The target is a putative RNA polymerase ECF-subfamily sigma factor from Nocardioidaceae, possibly a single domain of it.

Target sequence: MVTDADLAIEQLYLEHWHHLVRLSVLLVRDPGQAEEIAQDAFVELHRRWGRLDDPERAPAYLRQTVVNRSRSALRHRGVVQRHLARQHVVDLAPAADEPVLADSRRRLVLDALQRLPRRQREVLVLRYYLDLSEAEIAETLGISRGAVKSHASRGSATLRPLLEARDLKGGDR

Starting minibinder, 71 residues: MKSDIEDVPILKIAILVIADGADEEARRMVKRLKKLFREVEENEDKNDKELMKELERAVDEFFEYIRRLRQ

Predicted starting complex, target first:
């Protein structure tokens, strides 16, 4: 017998799964880990369903879980990479989280996003990929709306010159 | 245009970041692009090649406009 919680979470899954996986991919850059993170967010939502004060906040809760787990995954990855680097120079093969195309614009965007301070990267992805309002981003990240605006402004100022065609060395192609 | 469906999130971020600091014409082009991004994302499982071709054309027009604006 399917419960009301099961039906509600299934509907949220159908509506949000693809966006949450892509949010996670943009944050951790590992497709396999990204899917695990998105799945864990739904598991946690299901576990907490009866304790939610407001079911309409479930999408924010899902995004919040994805962001928090992505942060943890990146921190753990950094520890492992430093350990492996001390032992040997040889790195693991690159993850298959990126297309193999040599589009310099695509690579520039991905590199630029990864070089942003964590909070700026998170704000830009939430704002521009998920089209969230400043209030929704603030709720998702647990920061003030003024902080969201500041992070977006600084992150955009860093990214914009790199993304415009004038900033690329156009003559190399 | 060399994009495919896997590049759509990256193109979306890049275009919207650029347009947020640009003029009224760029913002009008972005309104159309936002609609196309949404349609592509909502119809991802249908592999709609004509919709993707329309998106690619609109993306090319946007970057061509931005390039001329920066001259």
């Amino acid at each position: 017998m399917v419960t009301d919680a099961d039906l509600a979470i299934e509907q949220l899954y159908l509506e949000h799964w693809h966006h949450l996986v892509r949010l996670s991919v943009l944050l951790v850059r590992d497709p396999g880990q990204a899917e695990e993170i998105a799945q864990d967010a739904f598991v946690e939502l299901h576990r907490r369903w009866g304790r939610l004060d407001d079911p309409e906040r479930a999408p924010a809760y899902l995004r919040q879980t994805v962001v928090n787990r992505s942060r943890s995954a990146l921190r753990h990855r950094g520890v492992v990479q430093r350990h492996l680097a001390r032992q040997h120079v040889v790195d693991l093969a690159p993850a298959a989280d990126e297309p193999v195309l040599a589009d310099s614009r695509r690579r520039l965007v991905l590199d630029a996003l990864q070089r942003l301070p964590r909070r700026q990267r998170e704000v830009l992805v939430l704002r521009y990929y998920l089209d969230l309002s400043e209030a929704e981003i603030a709720e998702t990240l647990g920061i003030s709306r003024g902080a969201v605006k500041s992070h977006a402004s600084r992150g955009s100022a860093t990214l914009r010159p790199l993304l415009e065609a004038r900033d690329l060395k156009g003559g190399d192609r | 245009m060399k994009s495919d469906i896997e590049d759509v999130p990256i193109l979306k971020i890049a275009i919207l970041v650029i347009a947020d600091g640009a003029d009224e014409e760029a913002r009008r082009m972005v309104k159309r692009l936002k609609k196309l991004f949404r349609e592509v994302e909502e119809n991802e499982d249908k592999n709609d090649k004509e919709l993707m071709k329309e998106l690619e054309r609109a993306v090319d027009e946007f970057f061509e406009y931005i390039r001329r604006l920066r001259q």

All structures and outcomes here are computed predictions, and none has been tested by experiment.

The first design replaces R with H at position 70, in helix 3 of the binder. Predicted affinity is essentially unchanged. The arginine forms a salt bridge with target E164, and the histidine lies against the same glutamate and hydrogen-bonds to it, so one polar contact seems able to stand in for another. The starting sequence remains the parent, the best design so far and the one on which the next is built.

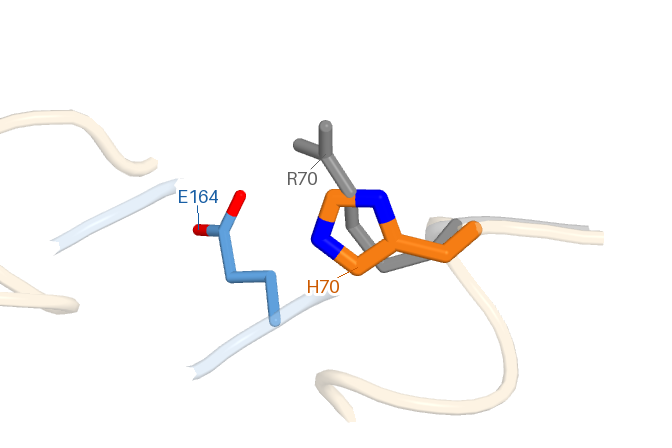
R to H at position 70 beside target E164, with the old binder laid onto the new pose, the old side chain in gray, the new one in orange and the target's residues in blue. Dashes in these pictures mark polar contacts in a single prediction; the discussion ignores those that don't recur across predictions.

Changing I to L at position 13, in helix 1, has a neutral predicted effect. Isoleucine rests against target L26 and Y129, whereas leucine meets L113 and V125, and binder V17 loses touch with target S156. The isomers apparently trade one hydrophobic patch for a comparable one. The parent keeps I13.

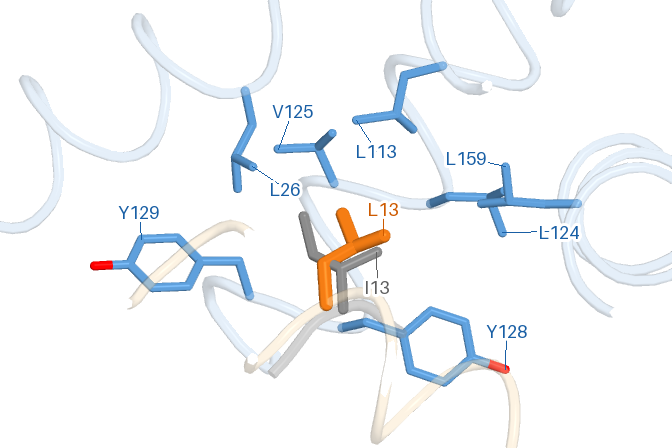
I to L at position 13, among target L26, L113, L124, V125, Y128, Y129 and L159.

The next design makes two replacements in helix 1, K to V at position 12 and D to W at position 20. Predicted affinity falls sharply. In the parent, K12 hydrogen-bonds to the backbone of target Y129, and D20 to target Y128. The new binder cannot be placed reliably on the target, so its contacts are unknown. Losing those polar links is a plausible cause, but this design cannot divide the blame. Neither replacement is kept.

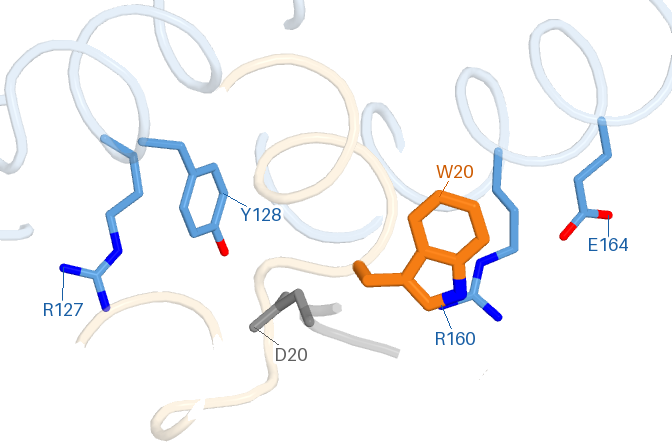
D to W at position 20, with target R127, Y128, R160 and E164.

Combining L to I at position 16, in helix 1, with R to N at position 70, in helix 3, gives a poorer predicted binder. Isoleucine sits against target Y128 as leucine does, but the short asparagine has no lasting contact to replace the salt bridge with target E164. Binder D20 also loses its hydrogen bond to target Y128, while binder D60 gains a salt bridge with target R105. Either replacement could be responsible, and the parent stands.

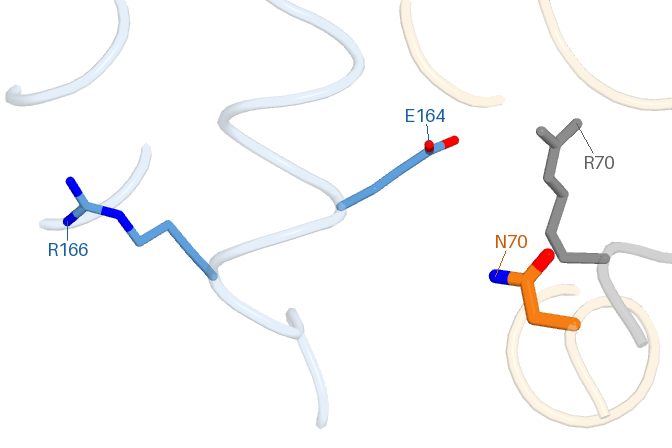
R to N at position 70, near target E164 and R166.

With F to Y at position 63, in helix 3, predicted affinity holds steady. Phenylalanine lies against target R105, while tyrosine, with its added hydroxyl, lies against D167. Binder P9 also picks up target L26. The ring changes neighbors without evident benefit, so F63 stays.

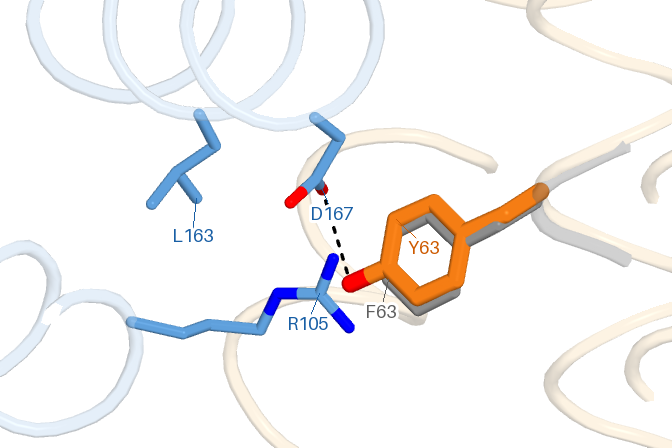
F to Y at position 63, with target R105, L163 and D167.

For K to R at position 12, in helix 1, the predicted effect is negligible. Arginine does what lysine does, running alongside target Y129 and donating a hydrogen bond to its backbone. Both offer a long chain ending in a positively charged donor, which probably explains why either serves. The parent retains lysine.

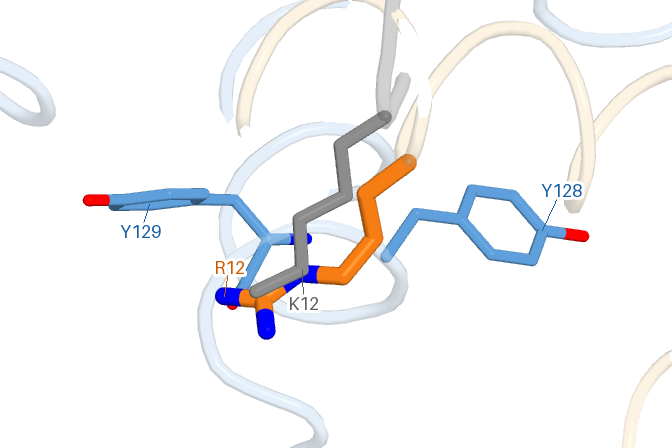
K to R at position 12, beside target Y128 and Y129.

Now consider D to W at position 20 on its own. The predicted effect is negative. Aspartate contacts target Y128 and hydrogen-bonds to it, whereas tryptophan only grazes target R127, Y128 and R160. A carboxylate likely suits this patch of tyrosine and arginines better than a bulky indole, and a new contact between binder P9 and target L26 does not compensate. The fall is smaller than when position 12 changes too, suggesting that valine there carries its own cost. D20 stays.

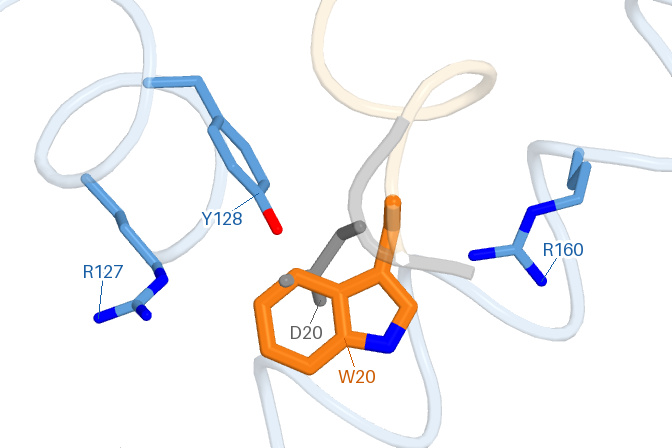
D to W at position 20, with target R127, Y128 and R160.

The replacement of V to Y at position 17, in helix 1, yields a much poorer predicted binder. Valine nestles among target Y128, S156, L159, R160 and L163, and its backbone hydrogen-bonds to R160. With tyrosine, no trustworthy arrangement of the complex emerges. A reasonable inference is that the large, rigid ring does not fit this enclosed site. The parent is unchanged.

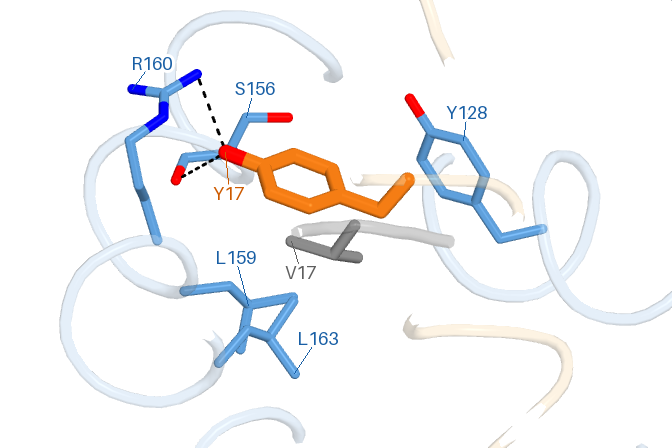
V to Y at position 17, among target Y128, S156, L159, R160 and L163.

Next comes I to H at position 10, also in helix 1. Predicted affinity rises sharply. Histidine keeps isoleucine's contacts with target R106, V109 and L110 and reaches L26 as well. Elsewhere, binder D4 gains a salt bridge with target R106, binder P9 meets target L26, and binder E41 hydrogen-bonds to target Y129, although binder V17 parts from target S156. The flat, partly polar imidazole may suit a site where aliphatic side chains border an arginine, letting the helix settle more favorably. This design becomes the parent.

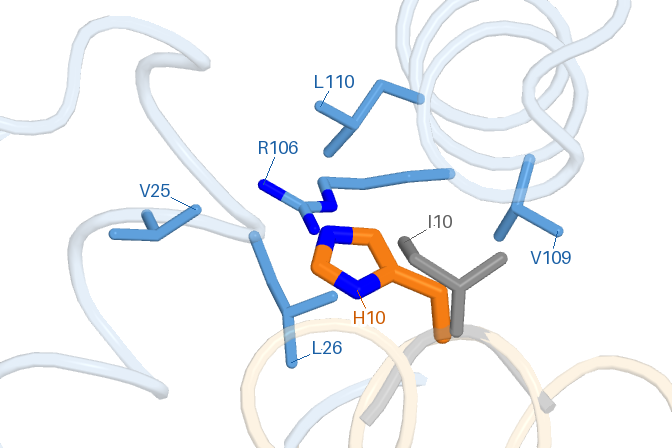
I to H at position 10, among target V25, L26, R106, V109 and L110.

On this parent, L to G at position 16, in helix 1, has a positive predicted effect. Leucine leans on target Y128, which glycine hardly reaches. However, binder I13 now contacts that tyrosine and binder V17 regains target S156. In exchange, binder H10 loses target L26, and binder E41 its hydrogen bond to target Y129. Glycine usually destabilizes a helix, but removing the side chain here may let neighboring residues seat more closely. G16 is carried forward with H10.

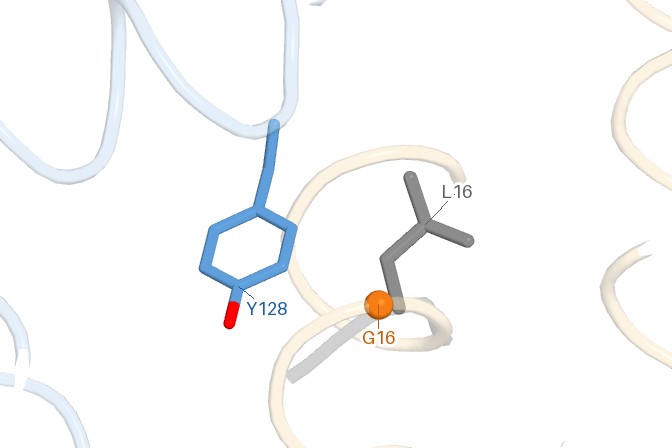
L to G at position 16, beside target Y128.

Changing R to K at position 67, in helix 3, leaves predicted affinity about level. Arginine sits near the like charge of target K169, while lysine makes no persistent contact. Binder D7 gains a salt bridge with target R105, and binder H10 touches target L26 again. These shifts look helpful, so the contacts do not explain the flat outcome. The replacement is not adopted.

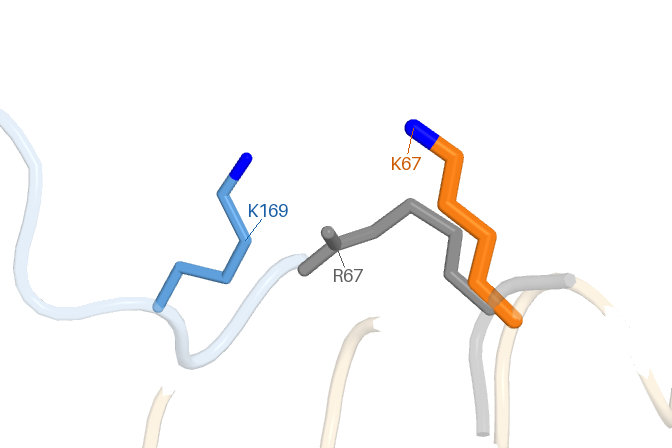
R to K at position 67, near target K169.

The following design pairs S to I at position 3, in the N-terminal loop, with E to L at position 41, in helix 2. It is a better predicted binder. Neither new side chain does much directly: isoleucine brushes target R105 where serine has no stable contact, and leucine skims target R22 where glutamate skims Y129. Elsewhere, target R105 gains a hydrogen bond with the backbone of binder K2 and a salt bridge with binder D7, and target L26 exchanges binder P9 for H10. A better-seated N-terminus may account for the gain, though neither replacement can be credited alone. Both enter the parent.

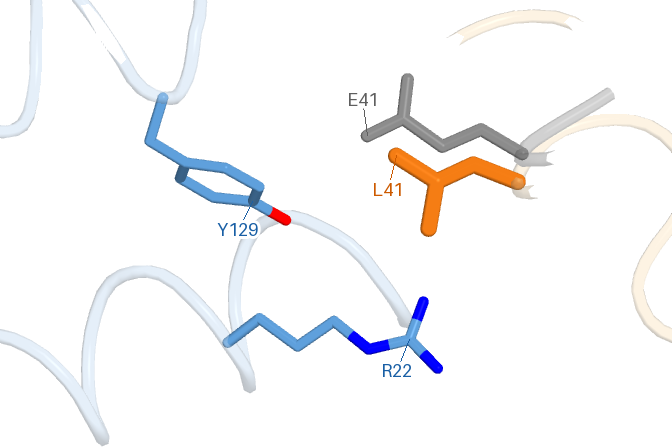
E to L at position 41, with target R22 and Y129.

With D to E at position 20, in helix 1, the predicted effect is neutral. In this parent, aspartate forms a salt bridge with target R127 and hydrogen-bonds to Y128 while lying against it. The longer glutamate hydrogen-bonds to target Y128 and S156. Unlike tryptophan, it preserves a carboxylate, which appears to matter more than the exact partners. The parent keeps D20.

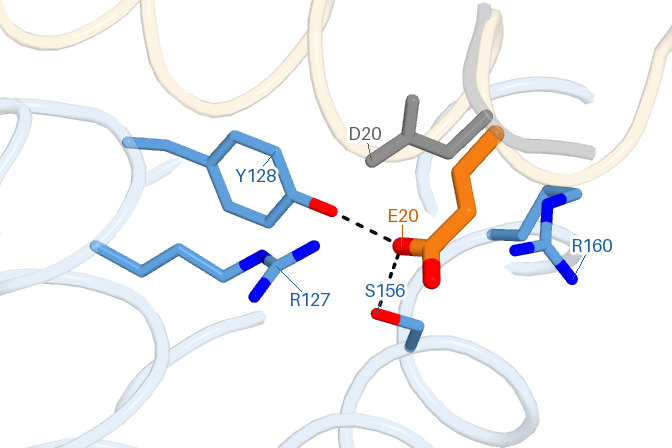
D to E at position 20, with target R127, Y128, S156 and R160.

Two helix 1 replacements come together next, L to Y at position 11 and V to T at position 17. The predicted effect is strongly negative. Tyrosine contacts target R105 as leucine does, and threonine keeps valine's contacts except for target Y128. The binder's N-terminus, however, loosens: M1 leaves target K169, K2 loses its backbone hydrogen bond to target R105, and D4 its salt bridge with target R106. The larger ring might displace that loop, or threonine's hydroxyl might sit badly in valine's place. The two causes cannot be separated, and both replacements are dropped.

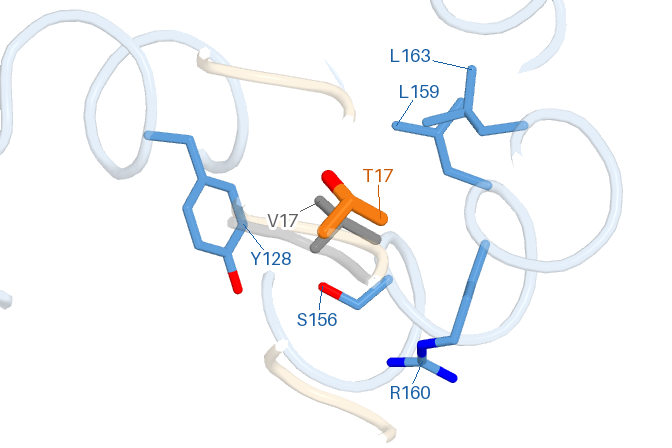
V to T at position 17, among target Y128, S156, L159, R160 and L163.

A single replacement, V to Q at position 17, gives a comparable predicted binder. Glutamine still fits against target Y128, S156, L159 and L163, keeps the backbone hydrogen bond to R160, and adds a hydrogen bond to S156. Binder I18 loses contact with target E164. The site therefore tolerates some polarity, perhaps because flexible glutamine can adapt and find a partner where a tyrosine ring cannot. Valine stays in the parent.

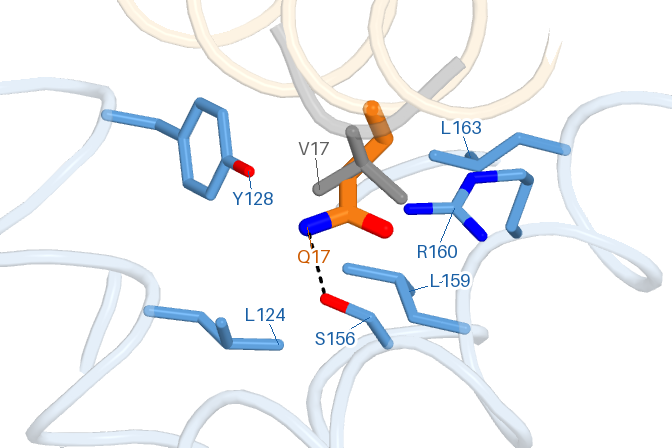
V to Q at position 17, among target L124, Y128, S156, L159, R160 and L163.

After K to R at position 53, in helix 3, predicted affinity scarcely moves. Neither side chain engages the target consistently and the charge is conserved, so there is little reason to expect a difference. K53 is retained.

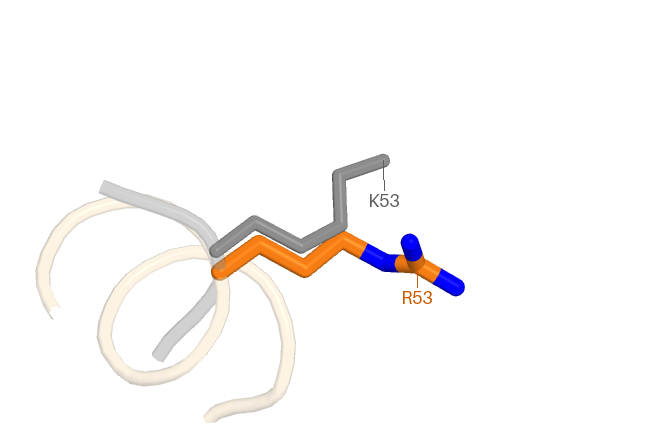
K to R at position 53, with no target residue close enough to be drawn.

The replacement G to A at position 21, in helix 1, makes no appreciable difference to predicted affinity. Alanine's methyl group rests on target R160, which glycine only just reaches, and binder D60 gains a salt bridge with target K169. Against that, binder V17 loses its backbone hydrogen bond to target R160, and binder I18 its contact with target L163. Gains and losses seem to cancel, and the parent stands.

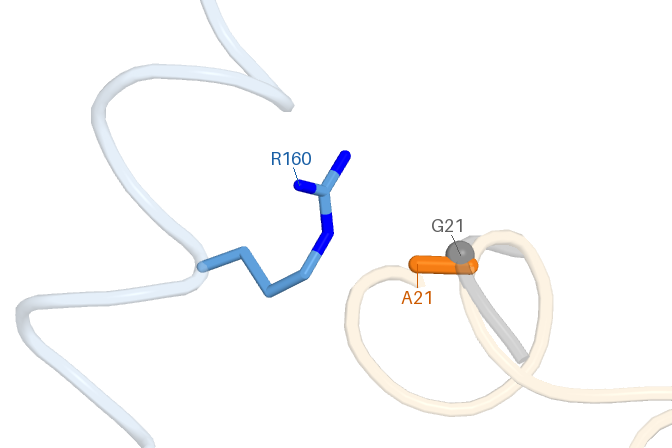
G to A at position 21, beside target R160.

For I to V at position 18, in helix 1, predicted affinity is much the same. Isoleucine spans target L163 and E164, while the shorter valine reaches only E164. Binder D20 gives up its hydrogen bond and packing with target Y128 for a salt bridge with R160, and binder P9 regains target L26. These exchanges may offset the missing methyl group. The parent keeps I18.

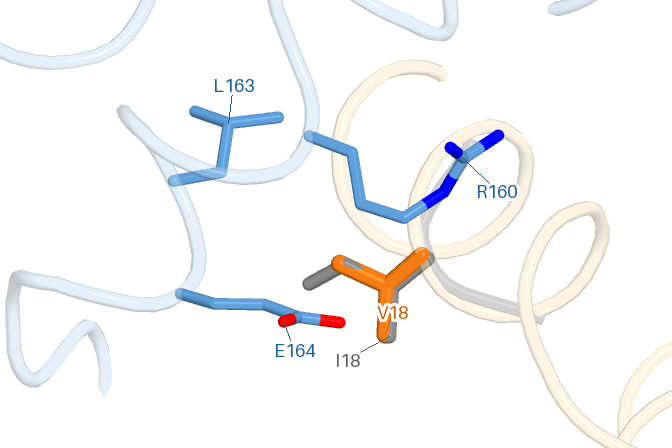
I to V at position 18, with target R160, L163 and E164.

The best design overall carries S to I at position 3, I to H at position 10, L to G at position 16 and E to L at position 41. It is a far better predicted binder than the start, and its interface is modelled with confidence.

Final sequence: MKIDIEDVPHLKIAIGVIADGADEEARRMVKRLKKLFREVLENEDKNDKELMKELERAVDEFFEYIRRLRQ

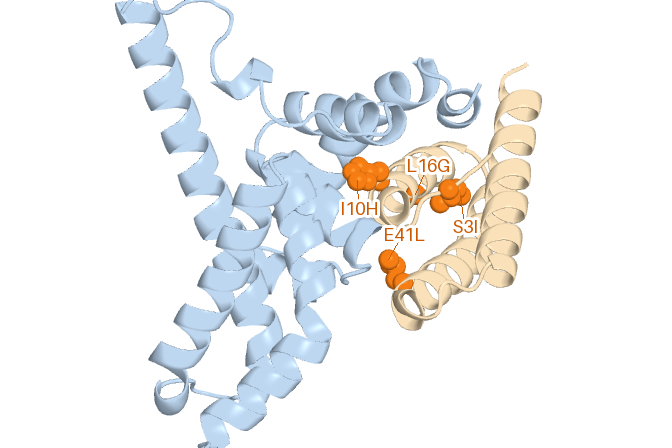
The whole final complex, with the target in pale blue, the binder in pale orange and the side chains that differ from the start as orange spheres.

The predictions favor a binder that lays helix 1 along the target's hydrophobic surface and surrounds it with complementary charges. At position 10 they strongly prefer histidine to isoleucine, facing target L26, R106, V109 and L110. Position 13 takes an aliphatic residue, either isoleucine or leucine, and position 16 does better with glycine than leucine. Position 17 accepts compact valine or flexible glutamine among target Y128, S156, L159 and L163. Position 12 suits lysine or arginine, long donors that reach the backbone of target Y129, and position 20 suits aspartate or glutamate near target Y128.

Around this core, the favored model pairs binder D4 with target R106, binder D7 with target R105 and R106, binder E6 and E44 with target R22, and binder R70, for which histidine also serves, with target E164. Binder I3 and L41 are favored as a pair. The predictions argue against tyrosine at position 17 and tryptophan at position 20, the latter especially alongside valine at position 12. They also disfavor binder I16 with N70, and Y11 with T17, although these are judged only in combination.